# Mutating a minibinder against a Limnohabitans flavin reductase family protein

The target is a flavin reductase family protein from Limnohabitans sp. Rim8.

Target sequence: MTIKSAMSRFTTGVTVVTTHFEGQDWGMTCNSFNTVSLEPAMVLWSIRKEANSYQAFTQSCTYLVNVLQADQKDTAMRFASGPQPERFANQLTERTAQKNLRLKYTVAWFECRLAQVVTAGDHDILIGEVTGYGTQEGQGLAYANRQFGVLSAFES

Starting minibinder: MLPDLKTQEDFDAFLEELVAKAREIAKTGDGKLKQELIDIIKKYREKGFEDPDGQADFAFAYVLSLL

The predicted pose of the binder on its target:
Amino acid sequence: MTIKSAMSRFTTGVTVVTTHFEGQDWGMTCNSFNTVSLEPAMVLWSIRKEANSYQAFTQSCTYLVNVLQADQKDTAMRFASGPQPERFANQLTERTAQKNLRLKYTVAWFECRLAQVVTAGDHDILIGEVTGYGTQEGQGLAYANRQFGVLSAFES
Amino acid sequence: MLPDLKTQEDFDAFLEELVAKAREIAKTGDGKLKQELIDIIKKYREKGFEDPDGQADFAFAYVLSLL
Repeated sequence: MTIKSAMSRFTTGVTVVTTHFEGQDWGMTCNSFNTVSLEPAMVLWSIRKEANSYQAFTQSCTYLVNVLQADQKDTAMRFASGPQPERFANQLTERTAQKNLRLKYTVAWFECRLAQVVTAGDHDILIGEVTGYGTQEGQGLAYANRQFGVLSAFES
Repeated sequence: MLPDLKTQEDFDAFLEELVAKAREIAKTGDGKLKQELIDIIKKYREKGFEDPDGQADFAFAYVLSLL
């Protein structure tokens, strides 16, 4: 039993977080997204300090959380490996006024102004104030027990 | 024996190999190779393996989903 195995017992959604930093687009898959506040609207996620995108996310002013839908596991993989330009190739996207890329066909998105960075061990927690958001019909992609899945409601 | 994957580039290259193998196994239906691939991933997970970007768990979950 590892700590990662135990943590994976908690079911999460799957997101791709994107930013535009110094003329380049950055994106990475994460499952640490959570809600924080309603007034003002705030969310969080955490990034490993050793991650290649760490500087881009902690030094940028804005970022966007793309909440993946159930049929986007290929997208989740695409943003989990490889050089950044290749991650965005063949992805259907829309550029926001803040220059961030929003992935199409997600179930939700949140564009954020980075409000606070809190160090916690080998990660930083990035707390963002939501400046724009949207939703789209569909099932969210779930992650539990170190596997991708979907949530089935008790009442359909 | 499991390769020793020290850099993100080593892991990314290894992952590309695993994806290709999983796709070939899915086409052929080779149950022995399927179990061997599952066992490789299990061993990395049991050792608590982590690539520098911290993406290994998603990548392994994706490879298994192809089988």

Every structure here is a computed model, and every verdict on binding is a prediction from such a model, not a measurement.

## Step 1: F58E

The predicted verdict on F58E is strongly affinity-reducing. In the starting design, F58 projects from the binder's third helix and rests against the target's T29, C30, N31, Y143 and F148. With glutamate there, the model cannot place the binder with any confidence, so there are no new contacts to read. A likely cause is that a charged carboxylate is costly to bury beside two aromatic rings. The starting design remains the parent, the best design so far and the base for the next mutation.

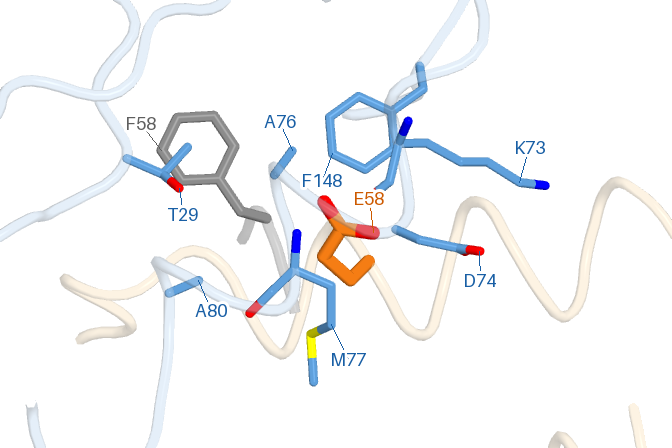
F58E, laid onto the parent's pose near target T29, M77 and F148, with the old side chain in gray, the new one in orange and target residues in blue. In every panel, a dashed line is a polar contact in that particular model; a bond that most other predictions lack is treated as absent in the text.

## Step 2: F58L

Taken on its own, F58L is predicted to favor binding. Leucine keeps the contacts with the target's Y143 and F148 and gives up those with T29, C30 and N31. Nearby, binder A61 gains a contact with target Q147, while binder D53 stops resting against target N52.

A side chain that touches fewer residues can still be the better fit. Leucine is hydrophobic like phenylalanine but smaller, which may let the helix settle more comfortably against the two rings. F58L joins the parent.

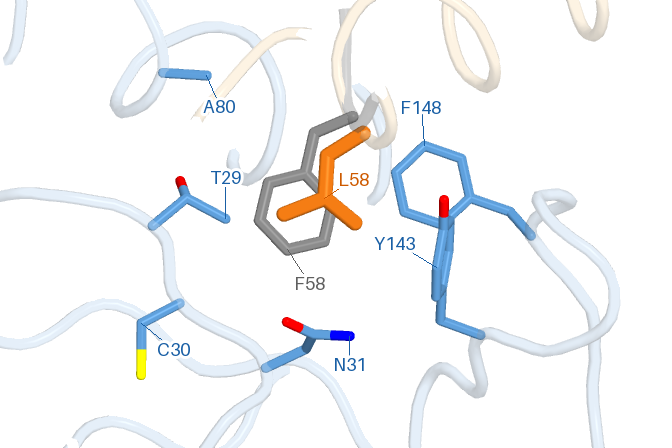
F58L among target T29, C30, N31, Y143 and F148.

## Step 3: D51W

What D51W does to binding, in the model, is weaken it. D51 lies in the binder loop leading into the third helix and only grazes target R48. The tryptophan hydrogen bonds to R48 through its backbone, but its large ring finds no partner.

Binder P52 gains a backbone hydrogen bond with target A51, and binder Q55 leans against target T29, while binder E50 loses its salt bridge to R48. These mixed changes don't settle the cause, though removing a negative charge near an arginine may contribute. The parent keeps D51.

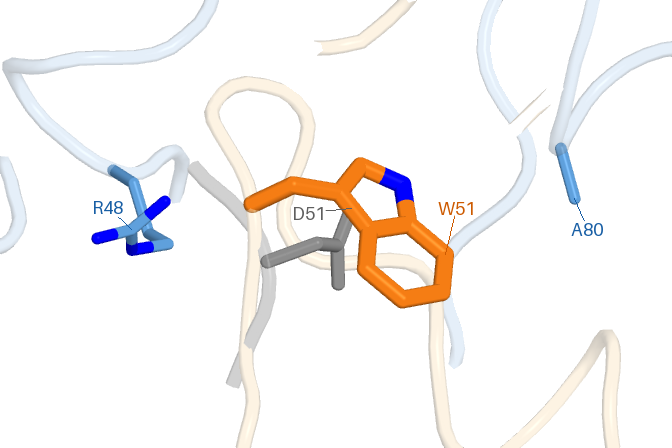
D51W with target R48 and A80.

## Step 4: Y62R

Under Y62R, the predicted affinity falls sharply. Y62, on the binder's third helix, lies across K73, D74 and M77 of a target helix and hydrogen bonds to D74. Arginine holds on to M77 alone and brings its positive charge close to target R78.

The binder's first helix also loses contacts: D12 lets go of target S81 and G82, and L15 leaves M77. New contacts with target N52, R146 and T29 do not make up for it. Tyrosine probably suits this site because it offers both a flat surface and a hydrogen bond without adding charge. Y62 stays.

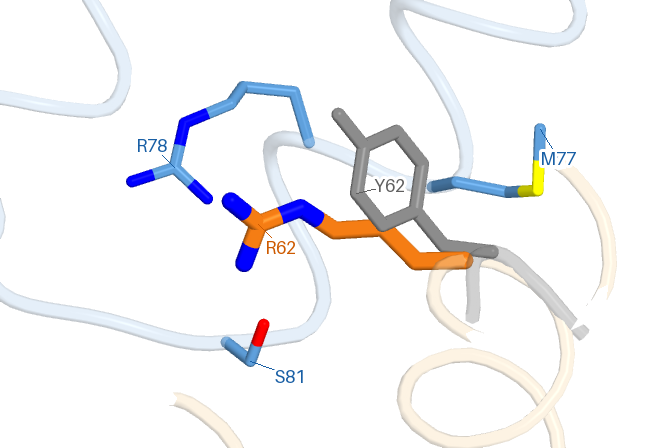
Y62R near target M77, R78 and S81, with the old binder laid onto the new pose.

## Step 5: E46R

The prediction for E46R reads affinity-neutral. Position 46 is on the binder's second helix, and both glutamate and arginine merely brush target T2. Binder E50 picks up a contact with target R48, to no evident benefit. Even a charge reversal seems to matter little this far out on the rim, and the parent is unchanged.

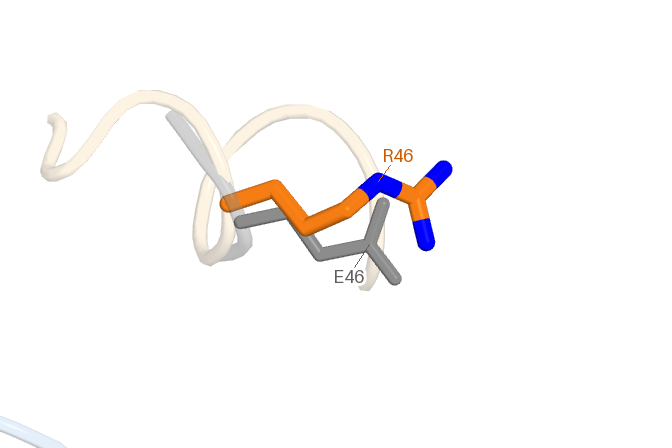
E46R, with no target residue close enough to be drawn.

## Step 6: A61S

By itself, A61S appears to favor binding in the model. A61, on the third helix, touches the target's Q147 and F148. Serine instead sits against Y143 and forms hydrogen bonds with both Y143 and the backbone of R146. One turn away, binder D57 gains its own hydrogen bond to Y143 and comes to rest against R146.

There are losses too: the hydrogen bond from binder R45 to the R146 backbone, the salt bridge from binder D57 to target K4, and the backbone hydrogen bond from binder S65 to target K73. The likely advantage is that serine reaches nearby polar partners while adding almost no bulk. The parent now carries F58L/A61S.

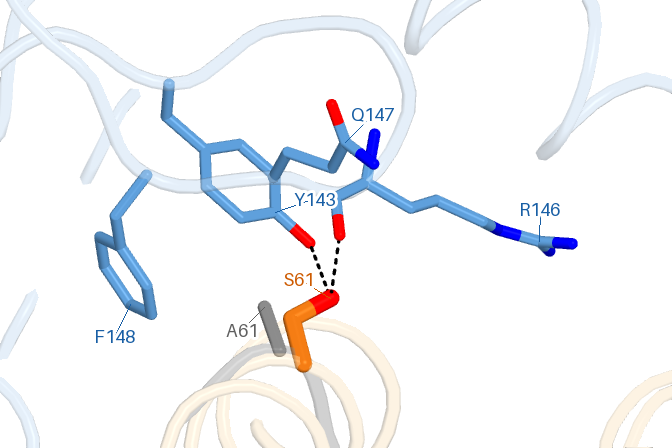
A61S beside target Y143, R146, Q147 and F148.

## Step 7: E50K

The expected effect of E50K on binding is to weaken it. The binder's E50, in the loop before the third helix, forms salt bridges with target K4 and R48. Lysine can form neither, and it only skims a target glutamate that happens to be numbered E50 as well.

Binder F49 loses its backbone hydrogen bond to K4, and the third helix loses some contact with target Y143 and K73, although Q55 gains some with T29. Two positive target side chains presumably call for an acidic partner here. The mutation is dropped.

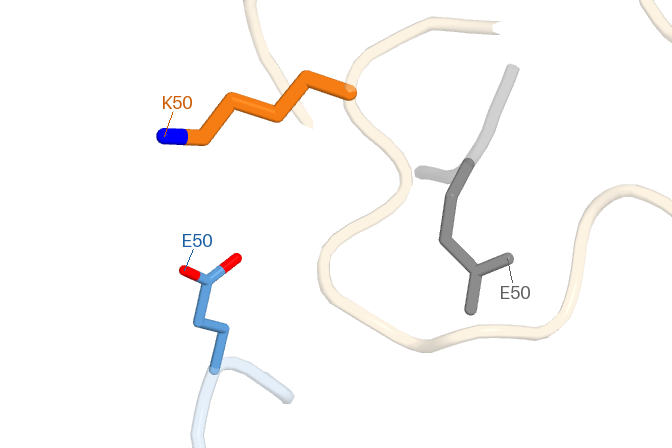
E50K near the target's own E50, with the old binder laid onto the new pose.

## Step 8: Q55N

With Q55N, the modeled affinity moves upward. Q55, early in the binder's third helix, hydrogen bonds to the backbone of target T29 and touches A80. Asparagine preserves both interactions and also nestles against T29, while binder P52 gains a contact with target E50.

The amide is the same, on a side chain one carbon shorter. That may allow a closer approach, with less flexibility to give up on binding. Q55N is carried forward, making the parent Q55N/F58L/A61S.

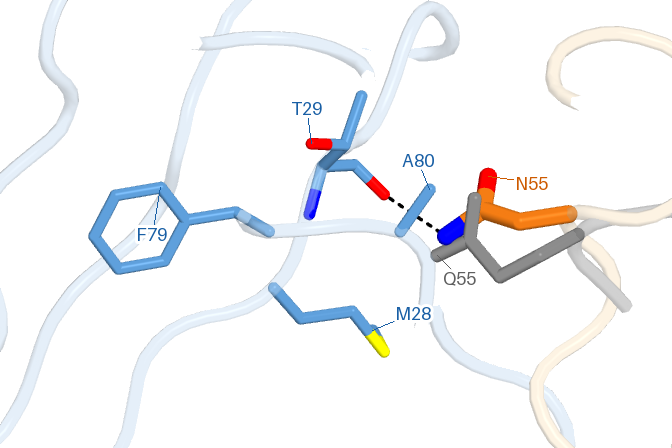
Q55N with target M28, T29, F79 and A80.

## Step 9: S61L

S61L comes out as strongly affinity-reducing in the prediction. Leucine touches target F148 but cannot replace the serine's hydrogen bonds to Y143 and the R146 backbone. The damage spreads along the binder helix: D57 loses its hydrogen bond to target Y143, A59 leaves M77, and S65 loses its hydrogen bond to K73. The salt bridge from D57 to target K4 returns, but that is not enough.

Alanine also lacked a hydroxyl, so bulk is probably part of the problem, perhaps propping the helix away from the target. S61 is retained.

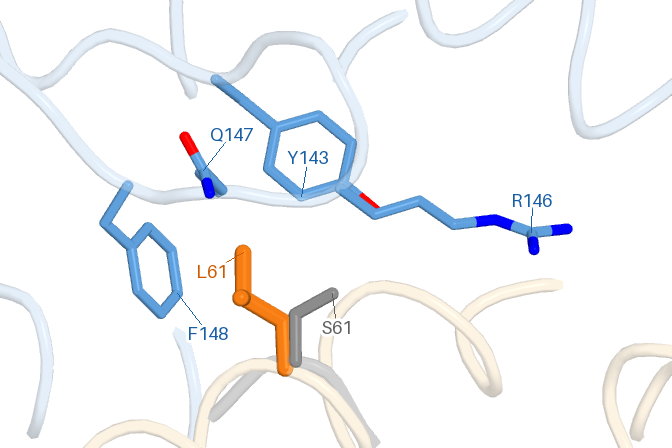
S61L against target Y143, R146, Q147 and F148.

## Step 10: L58K

Considered alone, L58K is predicted to disfavor binding. In the current parent, L58 touches target T29, Y143 and F148. Lysine keeps all three and adds N31, with which it forms a hydrogen bond.

The contacts alone would suggest a gain. As with glutamate in step 1, the probable cost is placing a charge in a largely nonpolar site, and a hydrogen bond to a neutral partner may not repay the water stripped from it. The parent keeps leucine.

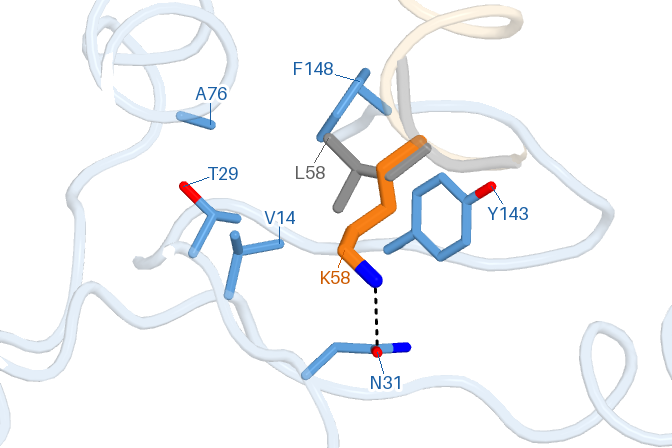
L58K among target T29, N31, Y143 and F148.

## Step 11: E50D

What E50D does to predicted binding is leave it about as it is. Aspartate at this binder loop position maintains the salt bridges to both target K4 and R48, and it leans on K4 where glutamate leaned on R48. Set beside E50K, this suggests that the negative charge matters more than the length of the side chain. With no clear gain, the parent keeps glutamate.

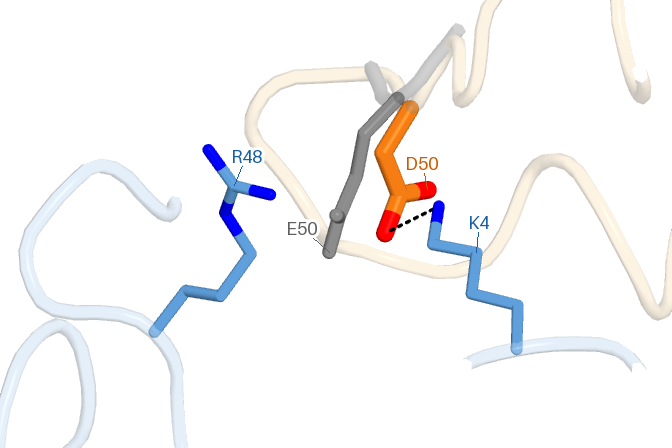
E50D with target K4 and R48.

## Step 12: E50Y

Under E50Y, the computed affinity moves downward. Tyrosine gives up the salt bridges to target K4 and R48 and makes only glancing contact with the target's E50. Binder P52 also loses its backbone hydrogen bond to R48, and binder S65 no longer rests against target K73.

Tyrosine is uncharged, so repulsion is not needed to explain a loss at this position. Removing the acid, as both E50Y and E50K do, appears sufficient. The parent stands.

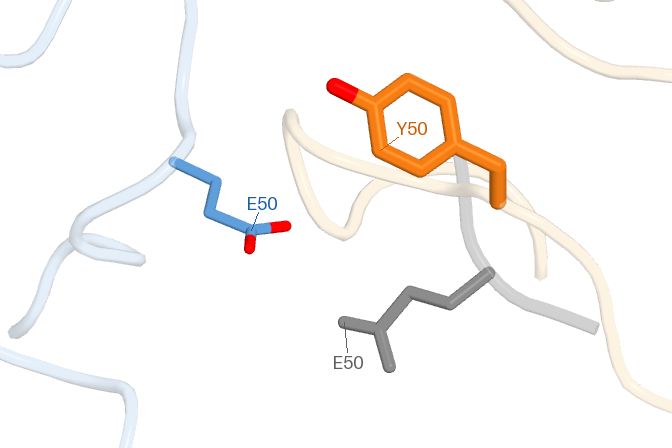
E50Y near the target's E50, with the old binder laid onto the new pose.

## Step 13: L58F

L58F, which restores the original residue, is predicted to be affinity-reducing. Phenylalanine touches target T29, Y143 and F148 just as leucine does, and it also reaches V14. Binder N55, however, loses its snug fit against T29.

The larger ring may crowd that neighboring contact. The result agrees with step 2: the model prefers leucine both with and without Q55N/A61S. L58 remains in place.

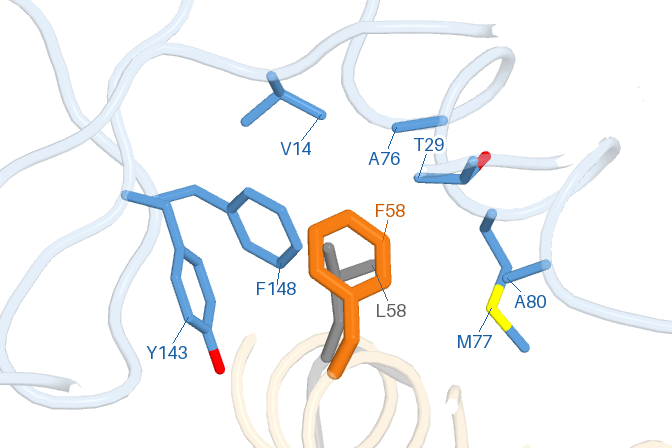
L58F surrounded by target V14, T29, Y143 and F148.

## Step 14: D53W

On its own, D53W is expected to disfavor binding heavily. In the parent, binder D53 sits in the loop just before the third helix, where it hydrogen bonds to the backbone of target N52 and forms a salt bridge with R87. Tryptophan trades both for a contact with target A51.

The rest of the loop suffers too. Binder E50 loses its salt bridge to target K4 and its close fit against R48, and binder P52 loses its backbone hydrogen bond to R48. The small acid seems to anchor this loop in a way a bulky ring cannot, and the parent keeps it.

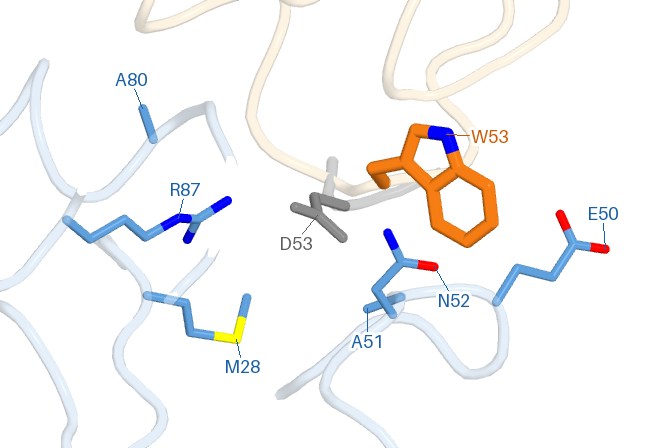
D53W with target A51, N52 and R87.

## Step 15: E9D

As modeled, E9D leaves binding essentially where it was. Position 9 is on the binder's first helix, and neither acid makes a lasting contact with the target. The salt bridge between binder E50 and target R48 disappears without an apparent penalty, a reason for caution about blaming any outcome on that bridge alone. E9D is not adopted.

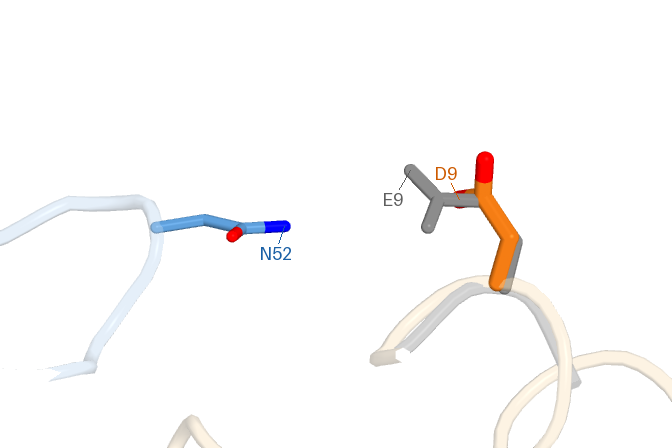
E9D with target N52.

## Step 16: S61W

With S61W, the predicted affinity drops steeply. Tryptophan spreads across target K73, Q147 and F148 but forfeits the serine's hydrogen bonds to Y143 and the R146 backbone. As with S61L, binder D57 loses its hydrogen bond to Y143 and regains the salt bridge to target K4.

Farther off, binder E9 gains a hydrogen bond to target N52, while binder D12 loses contact with G82 and binder E50 its bridge to R48. Both large hydrophobic residues tried at 61 fare badly, which points to a tight site with polar partners. Serine stays.

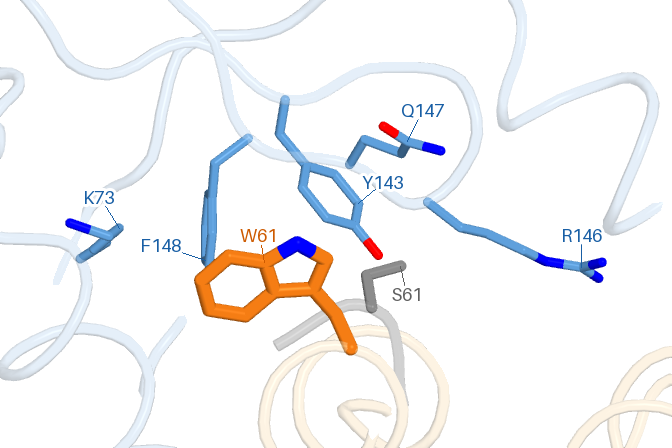
S61W against target K73, Y143, R146, Q147 and F148.

## The final design

The best design of the run is Q55N/F58L/A61S. It is predicted to bind far better than the starting design, and its interface is modeled with confidence.

Final sequence: MLPDLKTQEDFDAFLEELVAKAREIAKTGDGKLKQELIDIIKKYREKGFEDPDGNADLAFSYVLSLL

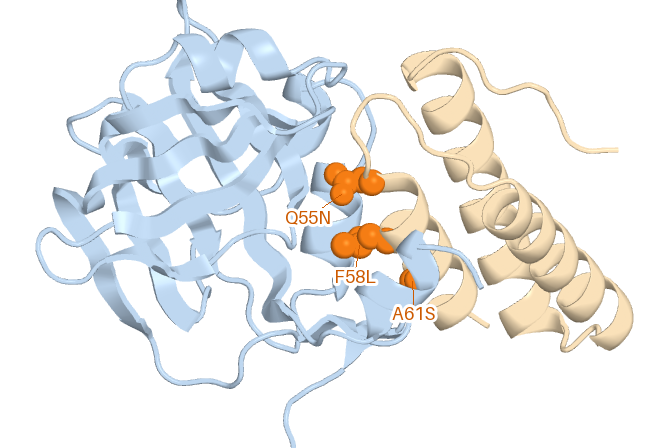
The whole final complex, with the target in pale blue, the binder in pale orange and the side chains that differ from the start as orange spheres.

## What this target wants from a binder

The predictions favor a closely fitted third helix. Binder position 58 does best with a medium-sized hydrophobic residue, leucine, against target T29, Y143 and F148. Position 61 favors a small hydroxyl that can hydrogen bond to Y143 and the R146 backbone, and position 55 a short amide for the T29 backbone. At 62, tyrosine covers the target's K73, D74 and M77 and hydrogen bonds to D74.

In the preceding loop, the predictions favor acids: glutamate or aspartate at 50 for target K4 and R48, and aspartate at 53 for R87 and the N52 backbone. Binder D12, L15, D57 and S65 also contribute contacts, but they were never mutated, so their preferences are untested. Peripheral positions 9 and 46 tolerated the one change tried at each.

The changes to avoid, going by these models, are a charge at 58, arginine at 62, large hydrophobic residues at 61, tryptophan at 51 or 53, and loss of the acid at 50. Each predicted gain came from a modest change in size or polarity, and touching more of the target was no guarantee of a better result.